Student: What surface does this antibody Fv cover on its target, the DUF4926 domain-containing protein from Cytophagales?

The target sequence is: MEKKFKLLDTVAILKEMPQHRVLSGQVGTIVEILSDVDYEVEFSDKNGETIAEFSVSADDLLLLHHSLEYSPK

The starting binder is: VH: EVQLQESGPSLVKPSQTLSLTCSVTGDSVSSYAWSWIRKFPGNKLEYMGYIATSGSTYYHPSLKSRISITRDTSKNQYYLQLNSVTTEDTATYYCARYTLDYWGQGTSVTVSS VL: DIVLTQSPATLSVTPGDSVSLSCRASQSVLTNLHWYQQKSHESPRLLIKYITESMSGIPSRFSGSGSGTDFTLSINSVETEDFGMYFCQQRRSRSSTFGGGTKLEIK

Tutor: It covers a patch of strands with their neighbouring loops and a little helix. HC and LC denote the binder's heavy and light chains, each numbered sequentially rather than by an antibody scheme. Every structure and binding effect here is computed, with nothing measured.

Student: What happens to binding if we go with LC p.Tyr50Ala and LC p.Arg91Tyr?

Tutor: Predicted binding gets weaker, so the starting design remains the template, our best so far. LC Tyr50 hydrogen-bonds to target Glu40 and lies against Glu53, Phe54 and Ser55, while LC Arg91 forms salt bridges with target Glu32 and Glu40. The variant has no reliable pose. Losing the ring, the charge or both could be responsible.

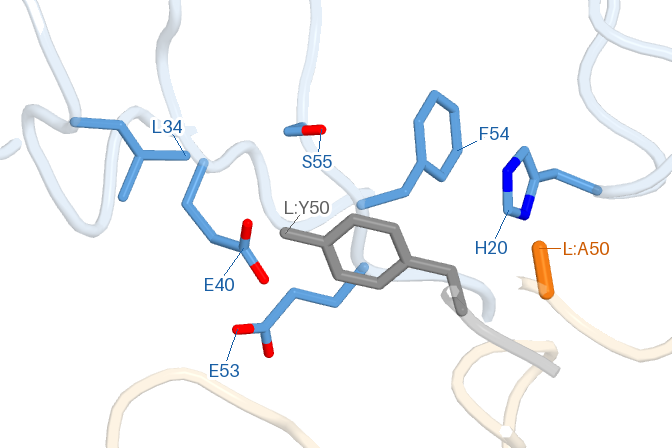
LC p.Tyr50Ala near target Glu40, Glu53, Phe54 and Ser55, with the old side chain gray, the new one orange and target residues blue. In every panel, a dashed line is a polar contact in that particular model; a bond that most other predictions lack is treated as absent in the text.

Student: How would HC p.Tyr98Arg with LC p.Ser93Arg change the interaction?

Tutor: They are predicted to strengthen it, and both enter the template. HC Tyr98 hydrogen-bonds to target Glu32 and rests against it and Leu34; arginine makes a salt bridge to Glu32 instead. LC Ser93 has no stable partner, whereas arginine reaches target Glu42. LC Asn32 loses its packing against target Glu53. Positive charge plausibly suits these acidic residues, though neither mutation can take the credit alone.

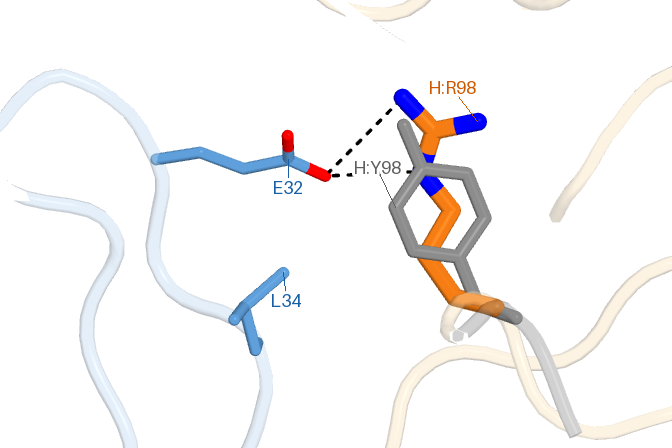
HC p.Tyr98Arg beside target Glu32 and Leu34.

Student: True or false: with HC p.Thr53Val, the binder no longer binds as well as the template.

Tutor: False; it is expected to bind about as well, and the template stays. Threonine and valine at this CDR-H2 position both lean on target Ser35, suggesting that the hydroxyl is dispensable. Elsewhere, LC Glu53 gains contact with target Gln19, to no evident benefit.

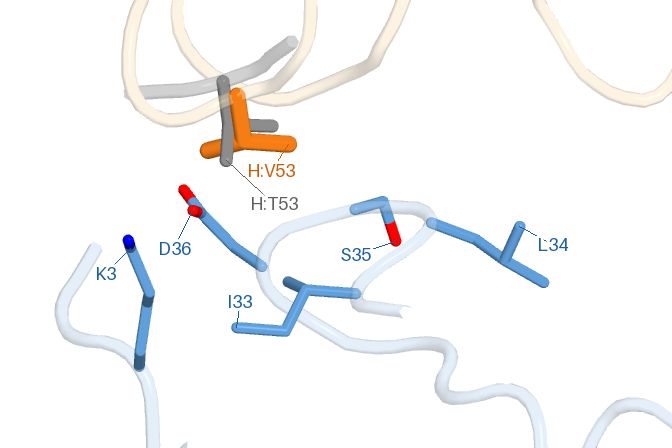
HC p.Thr53Val near target Leu34, Ser35 and Asp36.

Student: How do you rate HC p.Tyr32Ser?

Tutor: Beneficial, by the prediction, so it is carried forward. The CDR-H1 tyrosine sits against target Ser35, while serine only grazes Leu34 and Ser35. LC Arg92 also loses its salt bridge to target Glu42. These contacts don't explain the gain, although a smaller residue might ease crowding.

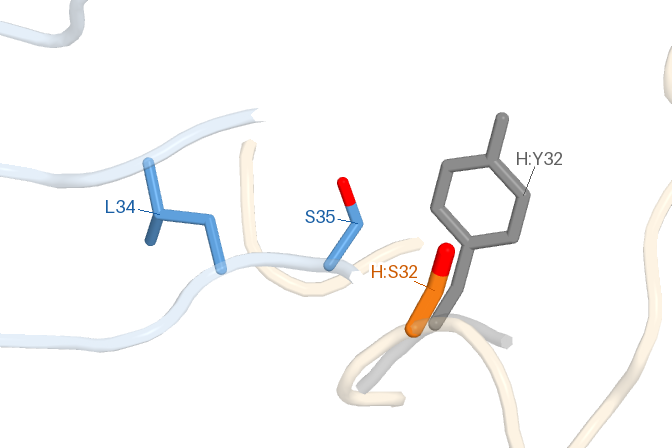
HC p.Tyr32Ser beside target Leu34 and Ser35.

Student: What happens with HC p.Ala33Trp?

Tutor: Modelled binding gets much weaker, so alanine stays. Its backbone hydrogen-bonds to the backbone of target Leu34, and with tryptophan the binder cannot be placed with confidence. Where main chains approach this closely, there is probably no room for an indole ring.

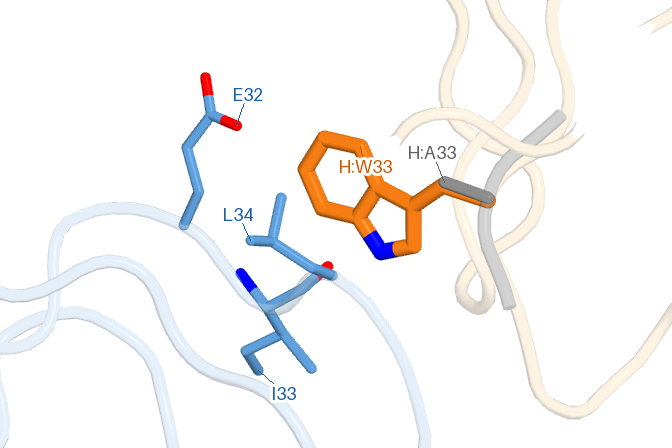
HC p.Ala33Trp near target Glu32, Ile33 and Leu34.

Student: How would HC p.Thr99Trp change the interaction?

Tutor: It would weaken it greatly, the prediction says, and it is dropped. This CDR-H3 threonine nestles against target Leu34, and the variant yields no dependable pose. A leucine partner may seem to invite a big hydrophobic group, but the space is perhaps too tight.

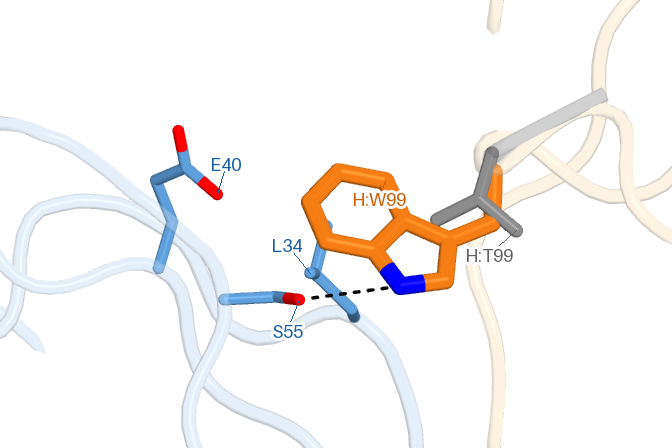
HC p.Thr99Trp near target Leu34, Glu40 and Ser55.

Student: True or false: HC p.Ser31Met binds less well than the template.

Tutor: False; predicted binding is about equal, and we keep serine. Both residues make a backbone hydrogen bond with target Asp36, and methionine trades serine's additional hydrogen bond for packing on that residue. LC Asn32 regains packing against target Glu53, while LC Glu53 loses it against target His20. The exchanges appear to balance.

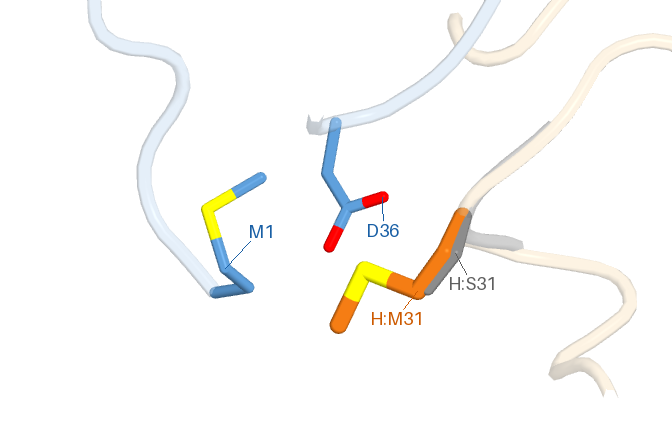
HC p.Ser31Met beside target Met1 and Asp36.

Student: Rate LC p.Tyr50Thr as a modification.

Tutor: Very harmful, as computed, so the template stands. This CDR-L2 tyrosine spans target Glu40, Glu53, Phe54 and Ser55, hydrogen-bonding to Glu40 and the Ser55 backbone. Threonine gives no trustworthy pose. It has a hydroxyl too, but presumably lacks the reach and breadth of the ring.

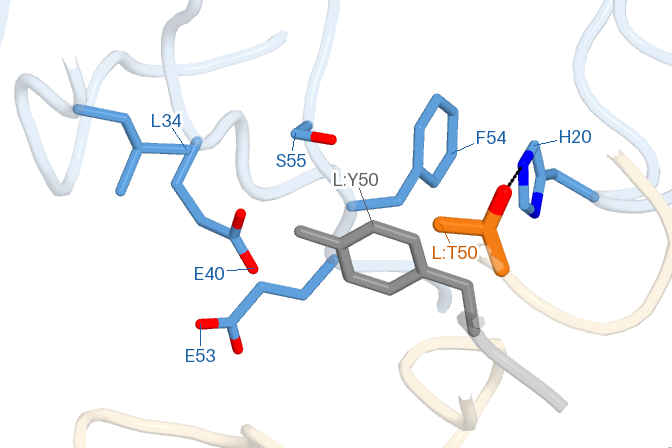
LC p.Tyr50Thr near target Glu40, Glu53, Phe54 and Ser55.

Student: What happens to binding if we go with HC p.Thr99Ile?

Tutor: It is predicted to weaken, so threonine stays. Isoleucine still meets target Leu34, but the light chain's contacts shift. LC Thr31 loses target Ala52 and its hydrogen bond to the Glu53 backbone, and LC Tyr50 stops packing against target Glu40. New contacts with target Gln19, His20 and Ala52 apparently don't compensate. Together with the tryptophan trial, this suggests a need for something small and perhaps polar.

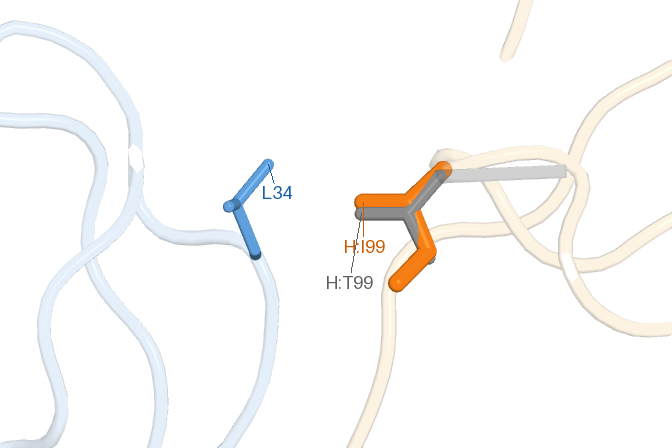
HC p.Thr99Ile beside target Leu34.

Student: How would LC p.Tyr50Arg change the interaction?

Tutor: It is expected to weaken it sharply, and is not kept. No credible pose emerges to replace the tyrosine's packing and hydrogen bonds. Even with target Glu40 and Glu53 nearby, a flexible positive side chain seems a poor substitute for that ring.

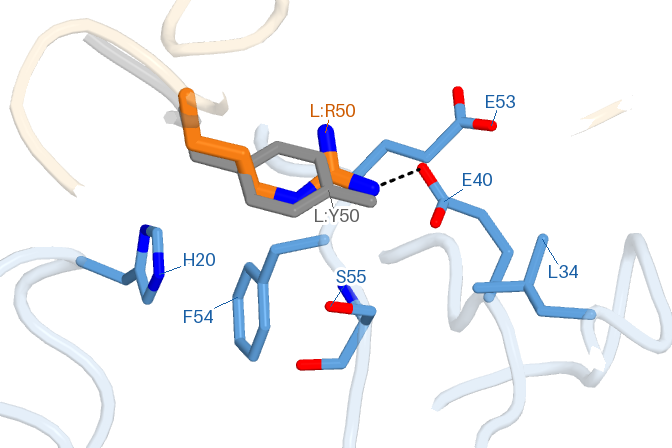
LC p.Tyr50Arg near target Glu40, Glu53, Phe54 and Ser55.

Student: True or false: with LC p.Arg93Val, binding falls below the template's.

Tutor: True, and far below in the prediction, so arginine remains. In the current template this CDR-L3 residue has no lasting target contact, and the variant has no reliable pose, so contacts leave the result unexplained. Valine branches close to the backbone and might disturb the loop.

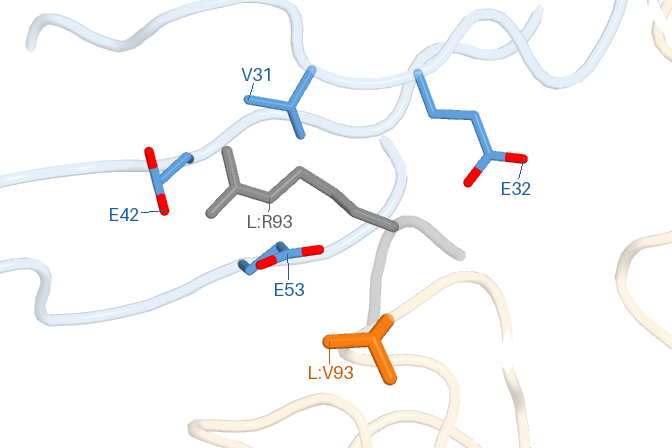
LC p.Arg93Val, with the variant laid onto the earlier design's pose, near target Glu32, Glu42 and Glu53.

Student: How do you rate LC p.Leu30Val?

Tutor: Beneficial in the model, and it joins the template. The CDR-L1 leucine touches target Thr50, while valine touches both Thr50 and Ala52. LC Arg92 also recovers its salt bridge with target Glu42. The shorter side chain may let the loop settle more snugly along the strand.

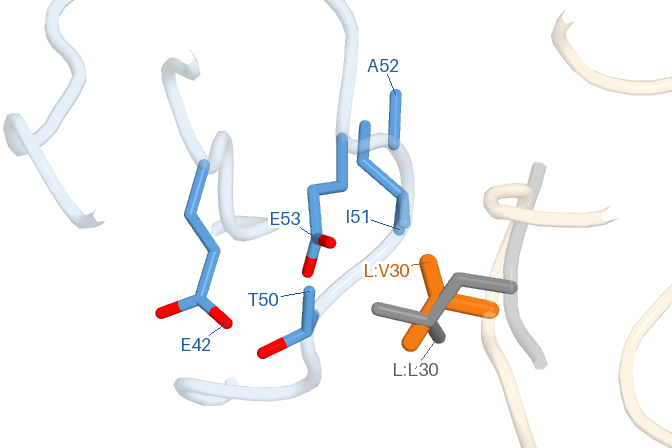
LC p.Leu30Val near target Glu42, Thr50 and Ala52.

Student: What happens if we combine HC p.Ser32Gly and LC p.Arg92Ile?

Tutor: Computed binding gets much weaker, and neither is kept. Glycine, like serine, only brushes target Leu34 and Ser35. Isoleucine gives up the arginine's salt bridges to target Glu42 and Glu53, scarcely reaching the latter. HC Ser31 loses a hydrogen bond to target Asp36, while HC Tyr50 gains one to target Glu32. The lost bridges are a plausible cause, but glycine may also loosen its loop, and this trial cannot separate the two.

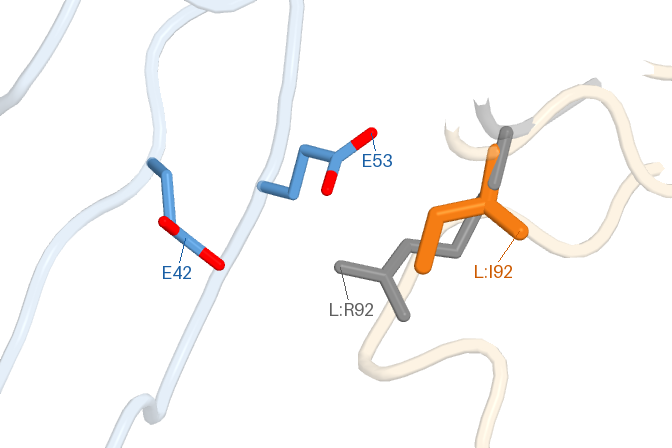
LC p.Arg92Ile beside target Glu42 and Glu53.

Student: How would LC p.Tyr50Phe change the interaction?

Tutor: It would weaken it severely, as modelled, so tyrosine stays. Phenylalanine keeps the ring and removes only the hydroxyl, yet gives no convincing pose. Given tyrosine's hydrogen bonds to target Glu40 and Ser55, and the other replacements here, the site seems to need ring and hydroxyl together.

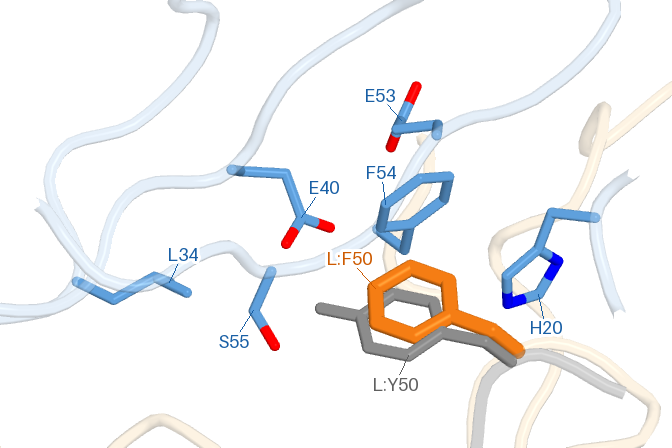
LC p.Tyr50Phe, with the variant laid onto the earlier design's pose, near target Glu40, Glu53, Phe54 and Ser55.

Student: True or false: LC p.Thr52Phe binds less well than the template.

Tutor: False; it is predicted to bind better and becomes the template. The CDR-L2 threonine hardly reaches target Gln19 and His20. Phenylalanine lies against both, with a backbone hydrogen bond to Gln19. LC Thr31 also gains packing against target His20, and LC Asn32 against target Glu53. The ring probably fills unused space beside the helix.

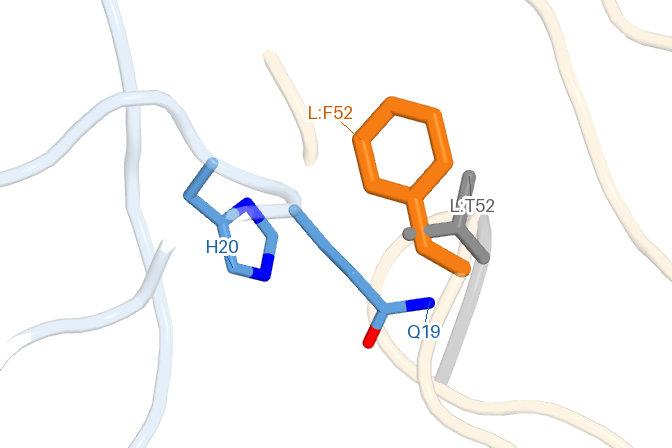
LC p.Thr52Phe beside target Gln19 and His20.

Student: Rate LC p.Thr31Arg as a modification.

Tutor: Very harmful, according to the prediction, so it is set aside. Both residues touch target His20 and Ala52, but arginine exchanges threonine's hydrogen bond to the target Glu53 backbone for bonds to His20. LC Val30 gains contact with target Ile51 and a backbone bond with Glu53, while LC Asn32 loses its packing on that glutamate. The contacts don't readily explain so large a loss; the long side chain may force CDR-L1 into a poorer fit.

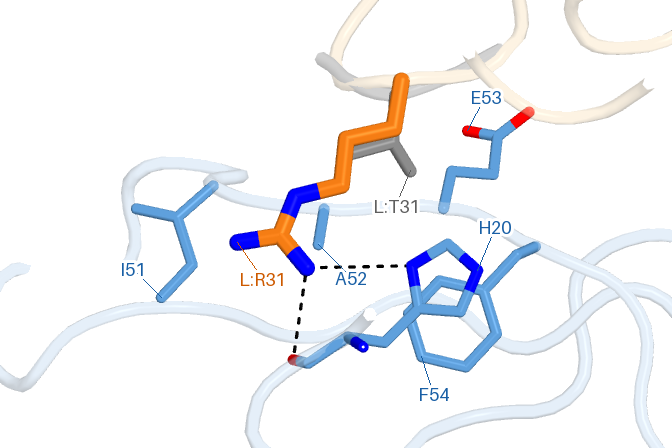
LC p.Thr31Arg near target His20, Ala52 and Glu53.

Student: What happens to binding with LC p.Arg93Tyr?

Tutor: Nothing really; predicted binding is roughly unchanged, and the template stays. Here the arginine bridges to target Glu42, while tyrosine finds no steady partner. That bridge comes and goes between templates and seems dispensable, so valine's earlier effect probably reflects shape more than lost charge.

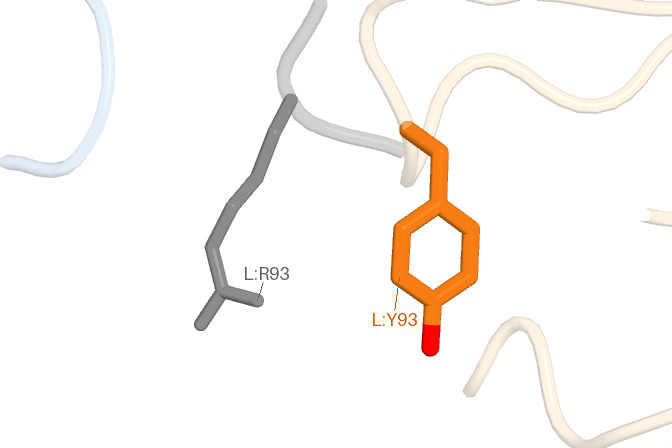
LC p.Arg93Tyr, with the old binder laid onto the new pose and no target residue close enough to draw.

Student: Which design is best overall?

Tutor: The one carrying HC p.Tyr32Ser and p.Tyr98Arg with LC p.Leu30Val, p.Thr52Phe and p.Ser93Arg. It is predicted to bind far better than the start, and its interface is modelled with confidence.

Its sequence is: VH: EVQLQESGPSLVKPSQTLSLTCSVTGDSVSSSAWSWIRKFPGNKLEYMGYIATSGSTYYHPSLKSRISITRDTSKNQYYLQLNSVTTEDTATYYCARRTLDYWGQGTSVTVSS VL: DIVLTQSPATLSVTPGDSVSLSCRASQSVVTNLHWYQQKSHESPRLLIKYIFESMSGIPSRFSGSGSGTDFTLSINSVETEDFGMYFCQQRRRRSSTFGGGTKLEIK

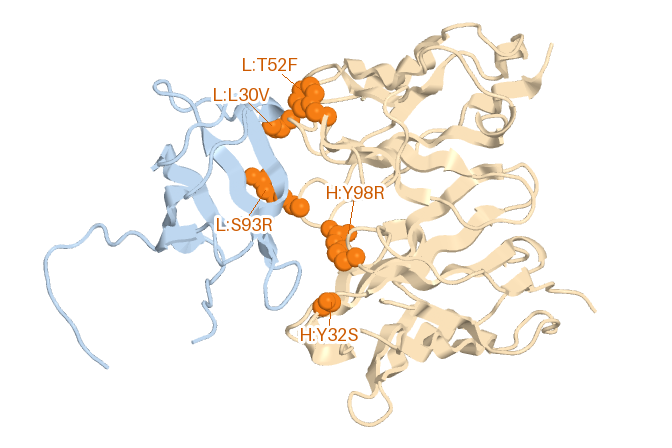
The whole final complex, with the target pale blue, the binder pale orange and side chains that differ from the start as orange spheres.

Student: So what does this target want from a binder?

Tutor: The predictions favor positive charges placed to meet its glutamates: HC Arg98 at target Glu32, LC Arg91 at target Glu40, and LC Arg92 at target Glu42 and Glu53. Those positions change only in paired mutations, so their separate worth is uncertain. LC position 93 accepts tyrosine as well as arginine, but disfavors valine.

Along the strands, they favor LC Tyr50 with both ring and hydroxyl, supported by hydrogen bonds from LC Thr31 and Asn32 and a compact valine at LC position 30. Beside target Gln19 and His20, they favor phenylalanine at LC position 52. At the target loop from Leu34 to Asp36, they favor small residues at HC positions 32, 33 and 99, with backbone hydrogen bonds from HC Ser31 and Ala33.

They argue against adding bulk at HC positions 33 and 99, replacing LC Tyr50, or adding arginine merely because a glutamate is near: at LC positions 31 and 50, it costs a great deal of predicted binding.